Biochemist: The target is a DUF3558 domain-containing protein from Streptomyces, possibly just one domain of it: MLVADGSQAKPLRALTALCAVLAFGVGCGDGQGDFSFDASSVKATLPDSAVVPGWDETVAPVAYPLEKAKELAVARCDGDGSCENVRYVGMSGVRRHDKPWVSFYVMTYDDPTAADAAYGTVWKAWQAQVPGRPALSLGEIGDRNDAVMGESVSMVKGAKSVLIQARVGSAIMLTTGESGADVRMDPALLKKLATVFAERAGQVQDSEQPSSAPAS

The starting binder is a nanobody of 123 residues: QVQLVETGGGLVQAGGSLRLSCVASGGLSDLSEVGWFRQAPGKERDFVAGINLMHGPTYYQDSVKGRFTISRDNAKNTVYLQMNSLKPEDTAVYYCKAIKRPVLGNPRVTSVWGRGTLVTVSS

Structure prediction before any mutation:
Amino acid sequence: MLVADGSQAKPLRALTALCAVLAFGVGCGDGQGDFSFDASSVKATLPDSAVVPGWDETVAPVAYPLEKAKELAVARCDGDGSCENVRYVGMSGVRRHDKPWVSFYVMTYDDPTAADAAYGTVWKAWQAQVPGRPALSLGEIGDRNDAVMGESVSMVKGAKSVLIQARVGSAIMLTTGESGADVRMDPALLKKLATVFAERAGQVQDSEQPSSAPAS
Amino acid sequence: QVQLVETGGGLVQAGGSLRLSCVASGGLSDLSEVGWFRQAPGKERDFVAGINLMHGPTYYQDSVKGRFTISRDNAKNTVYLQMNSLKPEDTAVYYCKAIKRPVLGNPRVTSVWGRGTLVTVSS
Repeated sequence: MLVADGSQAKPLRALTALCAVLAFGVGCGDGQGDFSFDASSVKATLPDSAVVPGWDETVAPVAYPLEKAKELAVARCDGDGSCENVRYVGMSGVRRHDKPWVSFYVMTYDDPTAADAAYGTVWKAWQAQVPGRPALSLGEIGDRNDAVMGESVSMVKGAKSVLIQARVGSAIMLTTGESGADVRMDPALLKKLATVFAERAGQVQDSEQPSSAPAS
Repeated sequence: QVQLVETGGGLVQAGGSLRLSCVASGGLSDLSEVGWFRQAPGKERDFVAGINLMHGPTYYQDSVKGRFTISRDNAKNTVYLQMNSLKPEDTAVYYCKAIKRPVLGNPRVTSVWGRGTLVTVSS
């Protein structure tokens, strides 16, 4: 009398991995693959004074759908392709009198492929504001990054600019630093702030609470 | 399209005061910086004072520090230059300049000039 049922189906179903999603339909945490930004989550990526204790918020974090951002003059699209497929935009800013003043910008897309496809066009448009050298090598920030330092377009002579662009998943982020002639530019500080920005963007897209840890 | 109109120029005696106004059509929200320049006869146009509208710093040429003050009124879309303790060497045409704010989608920085207002400081 033999029971011919070799029920090893559980391991076979586990190898197909399909049952893990179906078997745990409630609690299958695959939200990272389906993450979609909204105004609240874009706003949550943006650094504020918590990451720079003792600094002032010159622009509190704000975020809008692209069409509303255009109405509010937070974004402007002039046919250079830099707004193509953008869904949300956001910005924030911080300042202390003896430090470069810093602005944070974010643009979001439907998915990482759309963001990566737009990256070069967005960077080309931004870096044109700071045509000088040298380029900055910042190591690992986000999935992709580029940076430059040069003369500012400010009417204040001797002003310097640092621009740092990074992509994390479906978001392109810019961290900009400006200094007047009386404040030395600090690219290392801007790198730390851009790193915090990228970490927060990753946390938001992983459905985690973004860190408020100081950039120190 | 932003246009700048300067007002408040005129004739004033040395030691006197004058307030220039730069009214920005379309408002100040699209601007990152506004500044004042001046051009005396036979001279180049020189920077006088500026304000960063995003982060707040103000800047002054050394010769006007303590005498001139730049400020803004967002409700009136106006940037002011208060000029105190005026000297004959302050005689010039004063121009307002604005730099458009870089924004997502259009990071290009462009600038506009006003038409100028004459300030004459007599001895």

Where does it sit?

Structural biologist: The structures and binding changes here are all computed by a model, not measured. The site spans target strands carrying Val89, Trp101, Tyr105 and Met107, a helix carrying Trp126, and loops around Arg76 and Met155. The binder's CDR3 loop runs along target Arg76 and over the helix, while CDR2 covers target Trp101. Residues from CDR1, CDR3 and the framework gather around target Met155.

Biochemist: The first round is L104S, in CDR3. Does it leave binding unchanged?

Structural biologist: No, predicted binding drops sharply. Binder Leu104 rests against target Val89, Tyr105 and Met107, and its backbone hydrogen-bonds to that of target Arg76. The serine variant cannot be placed reliably. A small polar side chain probably cannot fill this hydrophobic patch, and leucine stays.

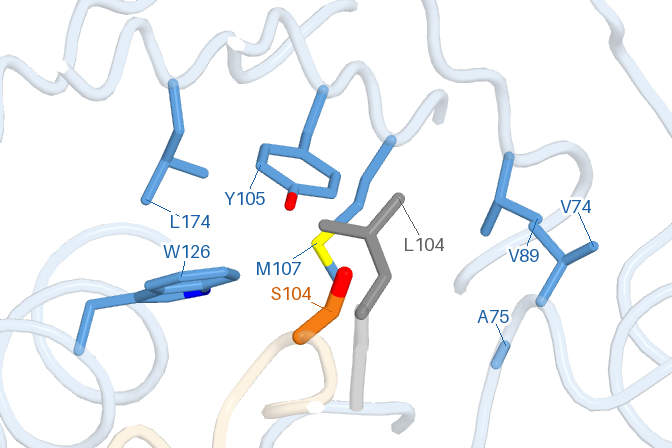
L104S on the earlier pose, with the old side chain gray, the new one orange, and target residues including Val89, Tyr105 and Met107 blue. In every panel, a dashed line is a polar contact in that particular model; the discussion ignores those that don't recur across predictions.

Biochemist: Is S29F, in CDR1, an upgrade or a downgrade?

Structural biologist: A predicted upgrade, and it becomes the running best. Binder Ser29 has no consistent partner, whereas phenylalanine lies against target Leu72, Ala73 and Val74, plausibly burying nonpolar surface that serine misses. Binder Asn52 also gains contact with target Trp101, and binder Met54 with target Met91.

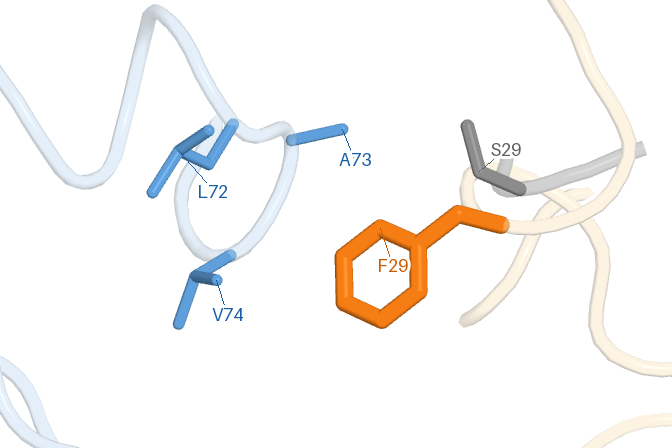
S29F beside target Leu72, Ala73 and Val74.

Biochemist: Does M54F, in CDR2, make that a better binder?

Structural biologist: No, a far worse one in the prediction. Binder Met54 touches target Val59 and Met91, and phenylalanine keeps Val59 but trades Met91 for Trp101. Neighbouring binder His55 loses its hydrogen bond to target Thr58. A rigid ring may fit poorly where a flexible chain can settle.

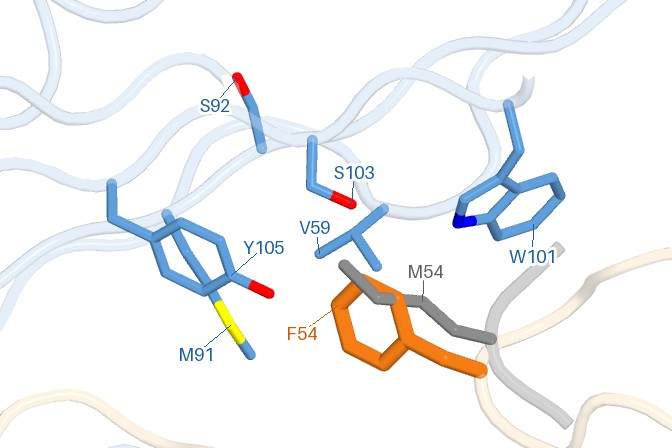
M54F with target Val59, Met91 and Trp101.

Biochemist: Is R101I, in CDR3, likely to strengthen binding?

Structural biologist: No, it is predicted to be about neutral, so arginine stays. Binder Arg101 hydrogen-bonds to the backbone of target Ala73 and, through its own backbone, to target Arg76. Isoleucine only grazes Arg76. Those bonds may contribute little, or new packing between binder Glu33 and target Met155 may compensate.

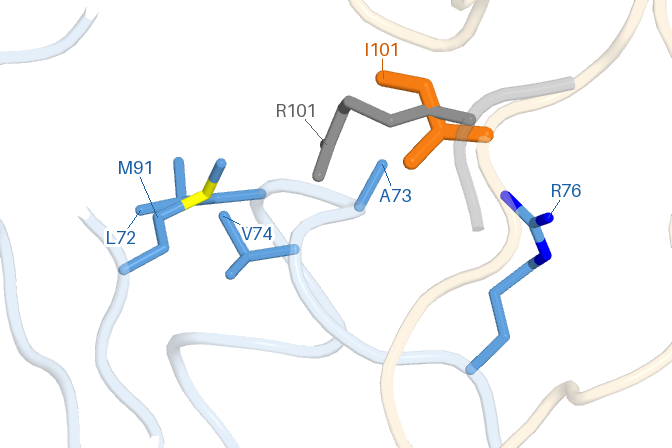
R101I near target Ala73 and Arg76.

Biochemist: Is binding lost with P57V, in CDR2?

Structural biologist: Yes, modelled binding declines. Binder Pro57 sits against target Arg95 and Trp101, but valine merely brushes Arg95, and binder Met54 and His55 lose some packing too. Proline's ring probably both fits the tryptophan and restrains the loop's backbone.

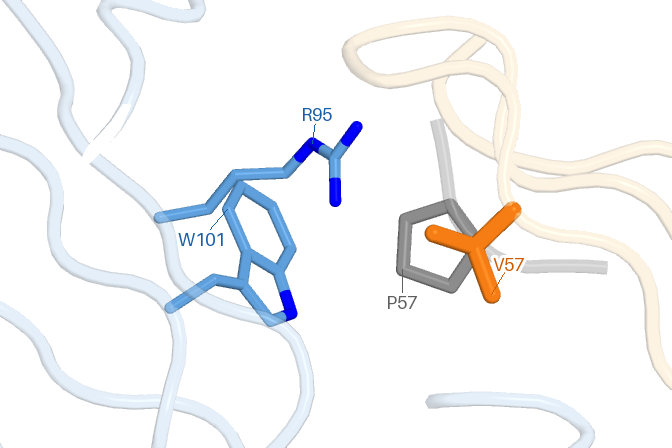
P57V beside target Arg95 and Trp101.

Biochemist: Does E33Y, in CDR1, leave binding where it is?

Structural biologist: No, computed binding falls a long way. Binder Glu33 hydrogen-bonds to target Ser154 and the backbone of target Met155. Tyrosine still touches Ser154 but makes neither bond, and binder Met54 loses target Val59 and Met91. A carboxylate seems to suit this loop's hydrogen-bond donors better than a bulky phenol does.

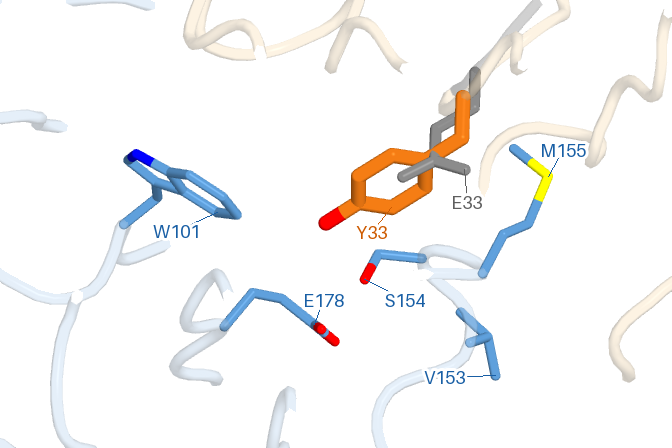
E33Y with target Ser154 and Met155.

Biochemist: For binding, is R108K in CDR3 a step up or down?

Structural biologist: A step up, by the prediction, so it joins S29F in the running best. Binder Arg108 has no stable contact, and lysine only skims target Gln129. Binder Val109 exchanges packing against Gln129 for a backbone hydrogen bond, binder Glu33 gains packing against target Met155, and binder Phe29 loses target Leu72. The lysine's own contact doesn't explain the gain.

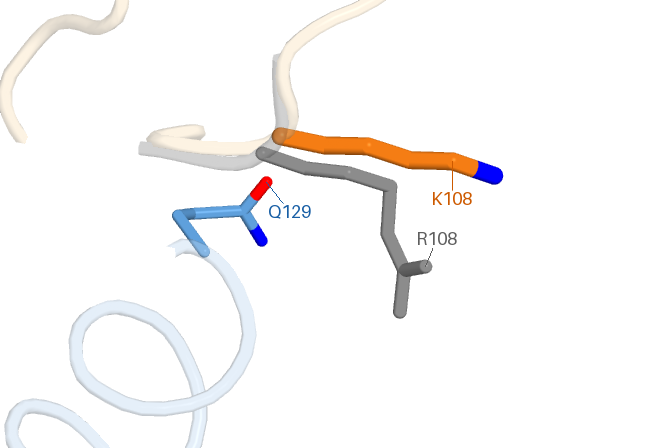
R108K near target Gln129.

Biochemist: Does P57R improve the binder?

Structural biologist: No, it is expected to bind much worse. Proline's fit against target Arg95 and Trp101 gives way to glancing contacts with target Arg96, His97, Lys99 and Val183. Binder Asn52 also loses Trp101. As with valine, losing the ring may be the problem, perhaps aggravated here by putting a positive charge among basic residues.

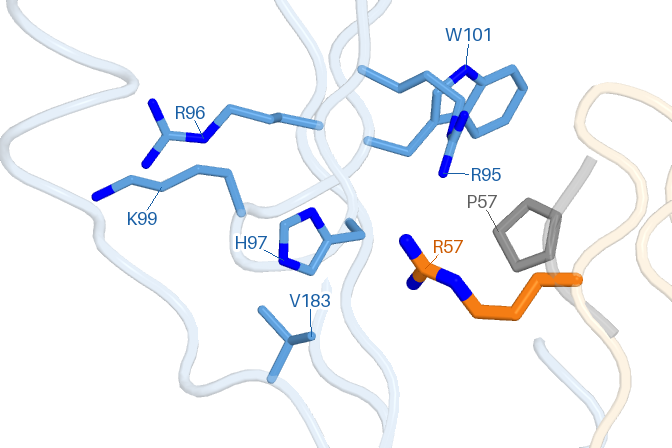
P57R with target Arg95, Arg96, His97, Lys99, Trp101 and Val183.

Biochemist: Is L104S likely to strengthen binding now that S29F and R108K are present?

Structural biologist: No, it is predicted to weaken it greatly. Leucine's hydrophobic contacts and backbone bond to target Arg76 disappear. Serine instead hydrogen-bonds to target Asp80 and touches target Lys124. This suggests that the loop leaves its patch without a nonpolar anchor, and that a new hydrogen bond is poor compensation.

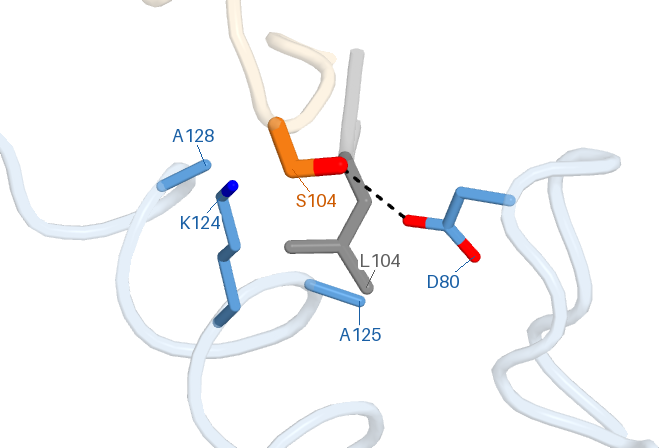
L104S with the old binder laid onto the new pose, near target Asp80 and Lys124.

Biochemist: Does binding suffer with G105K, in CDR3?

Structural biologist: Yes, heavily, in the model. Binder Gly105 lies lightly against target Arg76, Cys77, Asp80, Ser82 and Cys83. With lysine, the binder adopts a different pose, and the new residue just reaches target Gly79. The original arrangement may lack room for a side chain, or need glycine's backbone freedom.

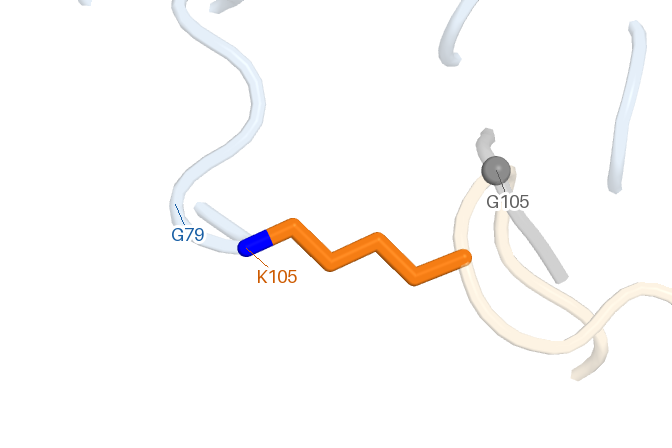
G105K with the old binder laid onto the new pose, near target Gly79.

Biochemist: Is binding unchanged by N52W, in CDR2?

Structural biologist: No, predicted binding goes down steeply. Binder Asn52 touches target Trp101, and tryptophan keeps that contact while adding target Ser154. However, binder His55 loses its bond to target Thr58 and its packing against Gly93, and binder Met54 loses target Met91. The large ring apparently gains contact at its neighbours' expense.

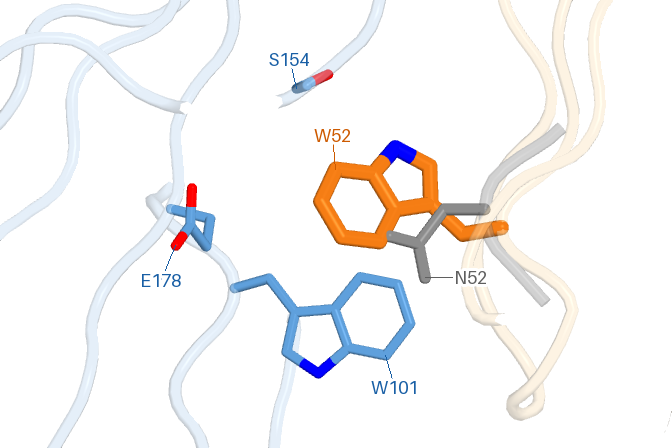
N52W with target Trp101, Ser154 and Glu178.

Biochemist: Is the H55M variant an upgrade or a downgrade?

Structural biologist: A large downgrade, as computed. Binder His55 hydrogen-bonds to target Thr58 and Ser103 while nestling against Thr58, Gly93 and Trp101. Methionine retains only the Thr58 packing, and binder Asn52 and Met54 lose contacts too. Histidine offers a flat ring with hydrogen-bonding nitrogens, which methionine probably cannot replace.

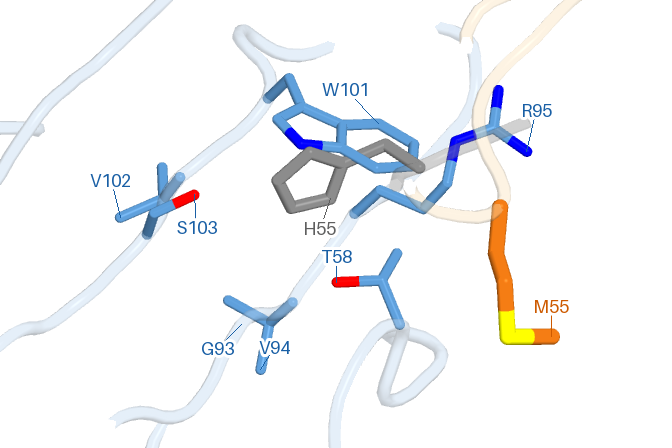
H55M among target Thr58, Gly93, Trp101 and Ser103.

Biochemist: Does P57L make a better binder?

Structural biologist: No, a much poorer one is predicted. Unlike proline, leucine holds neither target Arg95 nor Trp101, and it finds no lasting alternative. Binder Asn52 and Met54 also lose their usual partners. With valine, arginine and leucine all falling short, proline's particular shape seems to matter more than hydrophobicity alone.

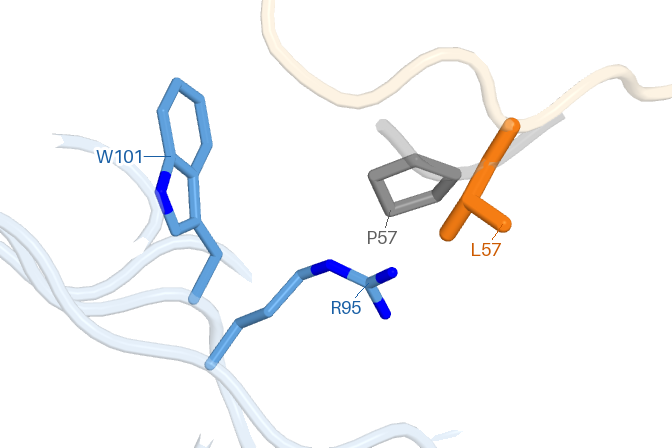
P57L beside target Arg95 and Trp101.

Biochemist: Is Y59R, in CDR2, likely to tighten binding?

Structural biologist: No, it is expected to weaken it severely. Binder Tyr59 lies against target Trp101, Val156 and Gly180. The arginine variant has no dependable pose, so its contacts are unknown. Presumably this largely nonpolar surface suits an aromatic ring better than a flexible, charged chain.

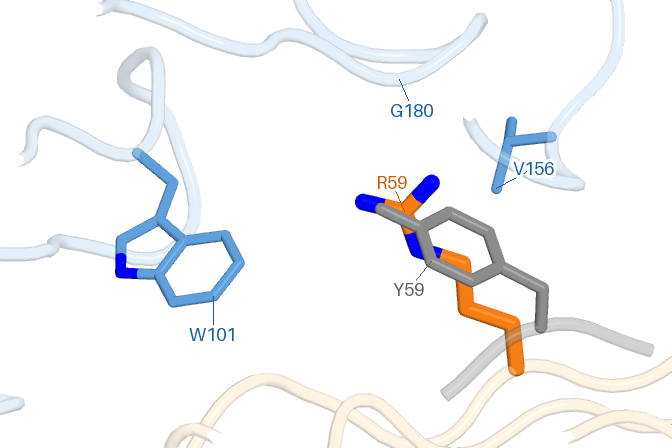
Y59R with target Trp101, Val156 and Gly180.

Biochemist: Is binding lost with L104F?

Structural biologist: No, predicted binding is roughly preserved, though the change isn't carried forward. Like leucine, phenylalanine makes the backbone bond to target Arg76 and touches target Val89 and Met107, but it swaps target Tyr105 for Val122. The patch appears to tolerate a larger hydrophobic group without rewarding it.

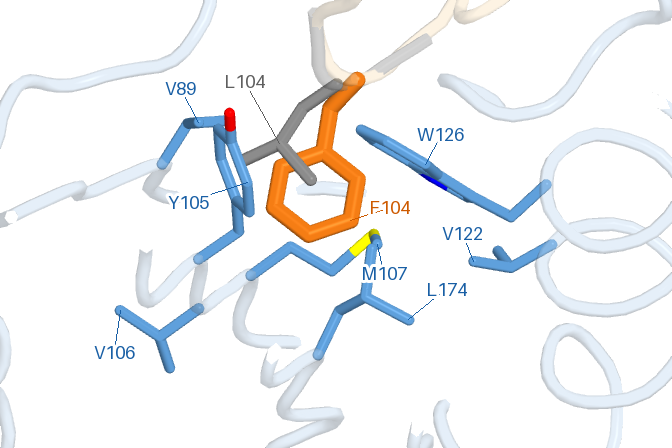
L104F among target Val89, Tyr105, Met107 and Val122.

Biochemist: Does L104I leave binding unchanged?

Structural biologist: No, modelled binding goes up, and the change enters the running best. Isoleucine keeps leucine's backbone bond to target Arg76 and its packing against target Val89, Tyr105 and Met107, so the contacts don't explain the gain. Branching closer to the backbone might improve the fit or steady the loop.

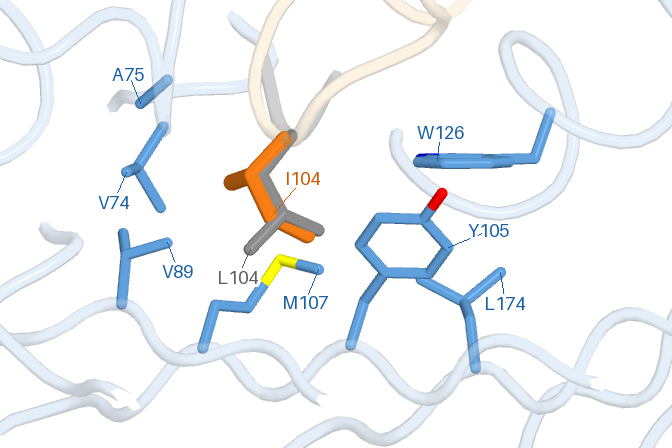
L104I among target Val89, Tyr105 and Met107.

Biochemist: Is N52F a step up or down from there?

Structural biologist: A predicted step down. Phenylalanine keeps asparagine's contact with target Trp101 and adds target Val156, but binder Phe47 loses target Met155. Binder His55 again loses its bond to target Thr58 and its packing against Gly93. The parallel with N52W suggests that bulk here displaces the histidine.

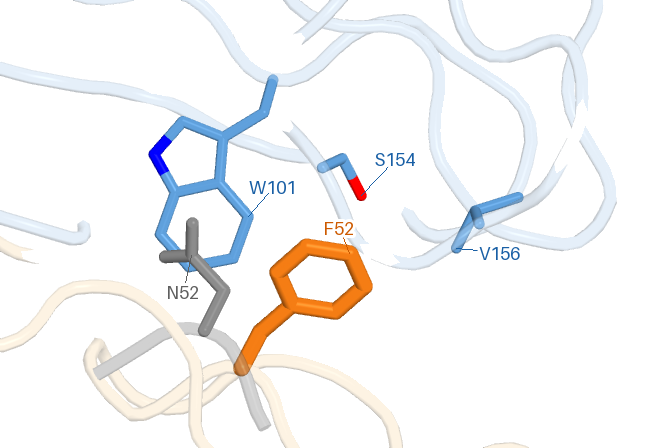
N52F with target Trp101, Ser154 and Val156.

Biochemist: Does P107L, in CDR3, make this a better binder?

Structural biologist: No, a worse one, according to the model. Leucine keeps proline's packing against target Ala125 and Trp126 and adds backbone hydrogen bonds to target Asp80 and Gln129. Yet binder Arg101 loses its backbone bond to target Arg76, binder Pro102 loses target Trp126, and binder Ile104 loses target Tyr105. Proline probably helps hold the whole loop in shape.

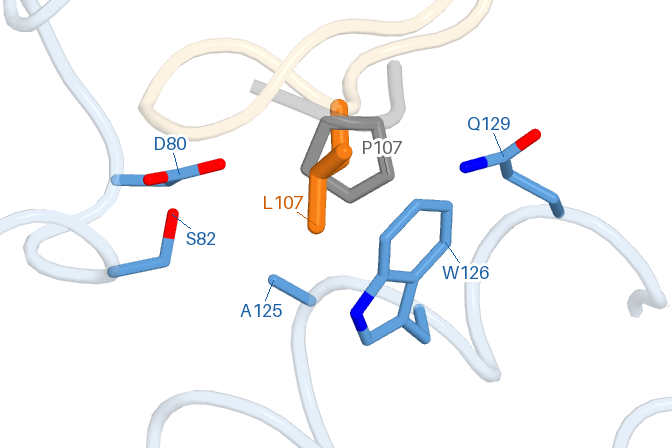
P107L with target Asp80, Ala125, Trp126 and Gln129.

Biochemist: Which design comes out best overall?

Structural biologist: S29F/L104I/R108K, which is predicted to bind far better than the start and has a confidently modelled interface. Its sequence is: QVQLVETGGGLVQAGGSLRLSCVASGGLFDLSEVGWFRQAPGKERDFVAGINLMHGPTYYQDSVKGRFTISRDNAKNTVYLQMNSLKPEDTAVYYCKAIKRPVIGNPKVTSVWGRGTLVTVSS

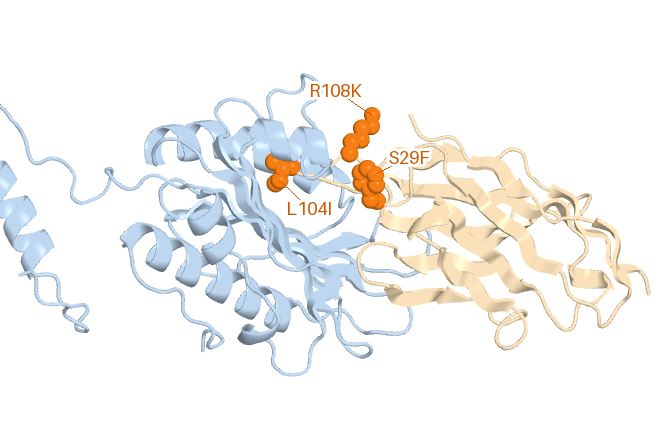
The whole final complex, with the target pale blue, the binder pale orange and the S29F/L104I/R108K side chains as orange spheres.

Biochemist: What does this target want from a binder?

Structural biologist: The predictions favor a hydrophobic anchor at binder position 104, with isoleucine the best tried, facing target Val89, Tyr105 and Met107 while its backbone pairs with target Arg76. They favor phenylalanine at binder 29 beside target Ala73 and, for unclear reasons, lysine at binder 108.

Around target Trp101, they favor the binder's compact Asn52, flexible Met54, rigid Pro57 and aromatic Tyr59. The polar contacts that seem most worth keeping are binder His55 with target Thr58 and Ser103, and binder Glu33 with target Ser154 and the Met155 backbone. Binder Arg101 looks more negotiable.

On the binder, the predictions argue against serine at 104, aromatic bulk at 33, 52 or 54, lysine in place of Gly105, and replacing Pro57 or Pro107. A new contact tends not to pay when it costs neighbouring residues their own.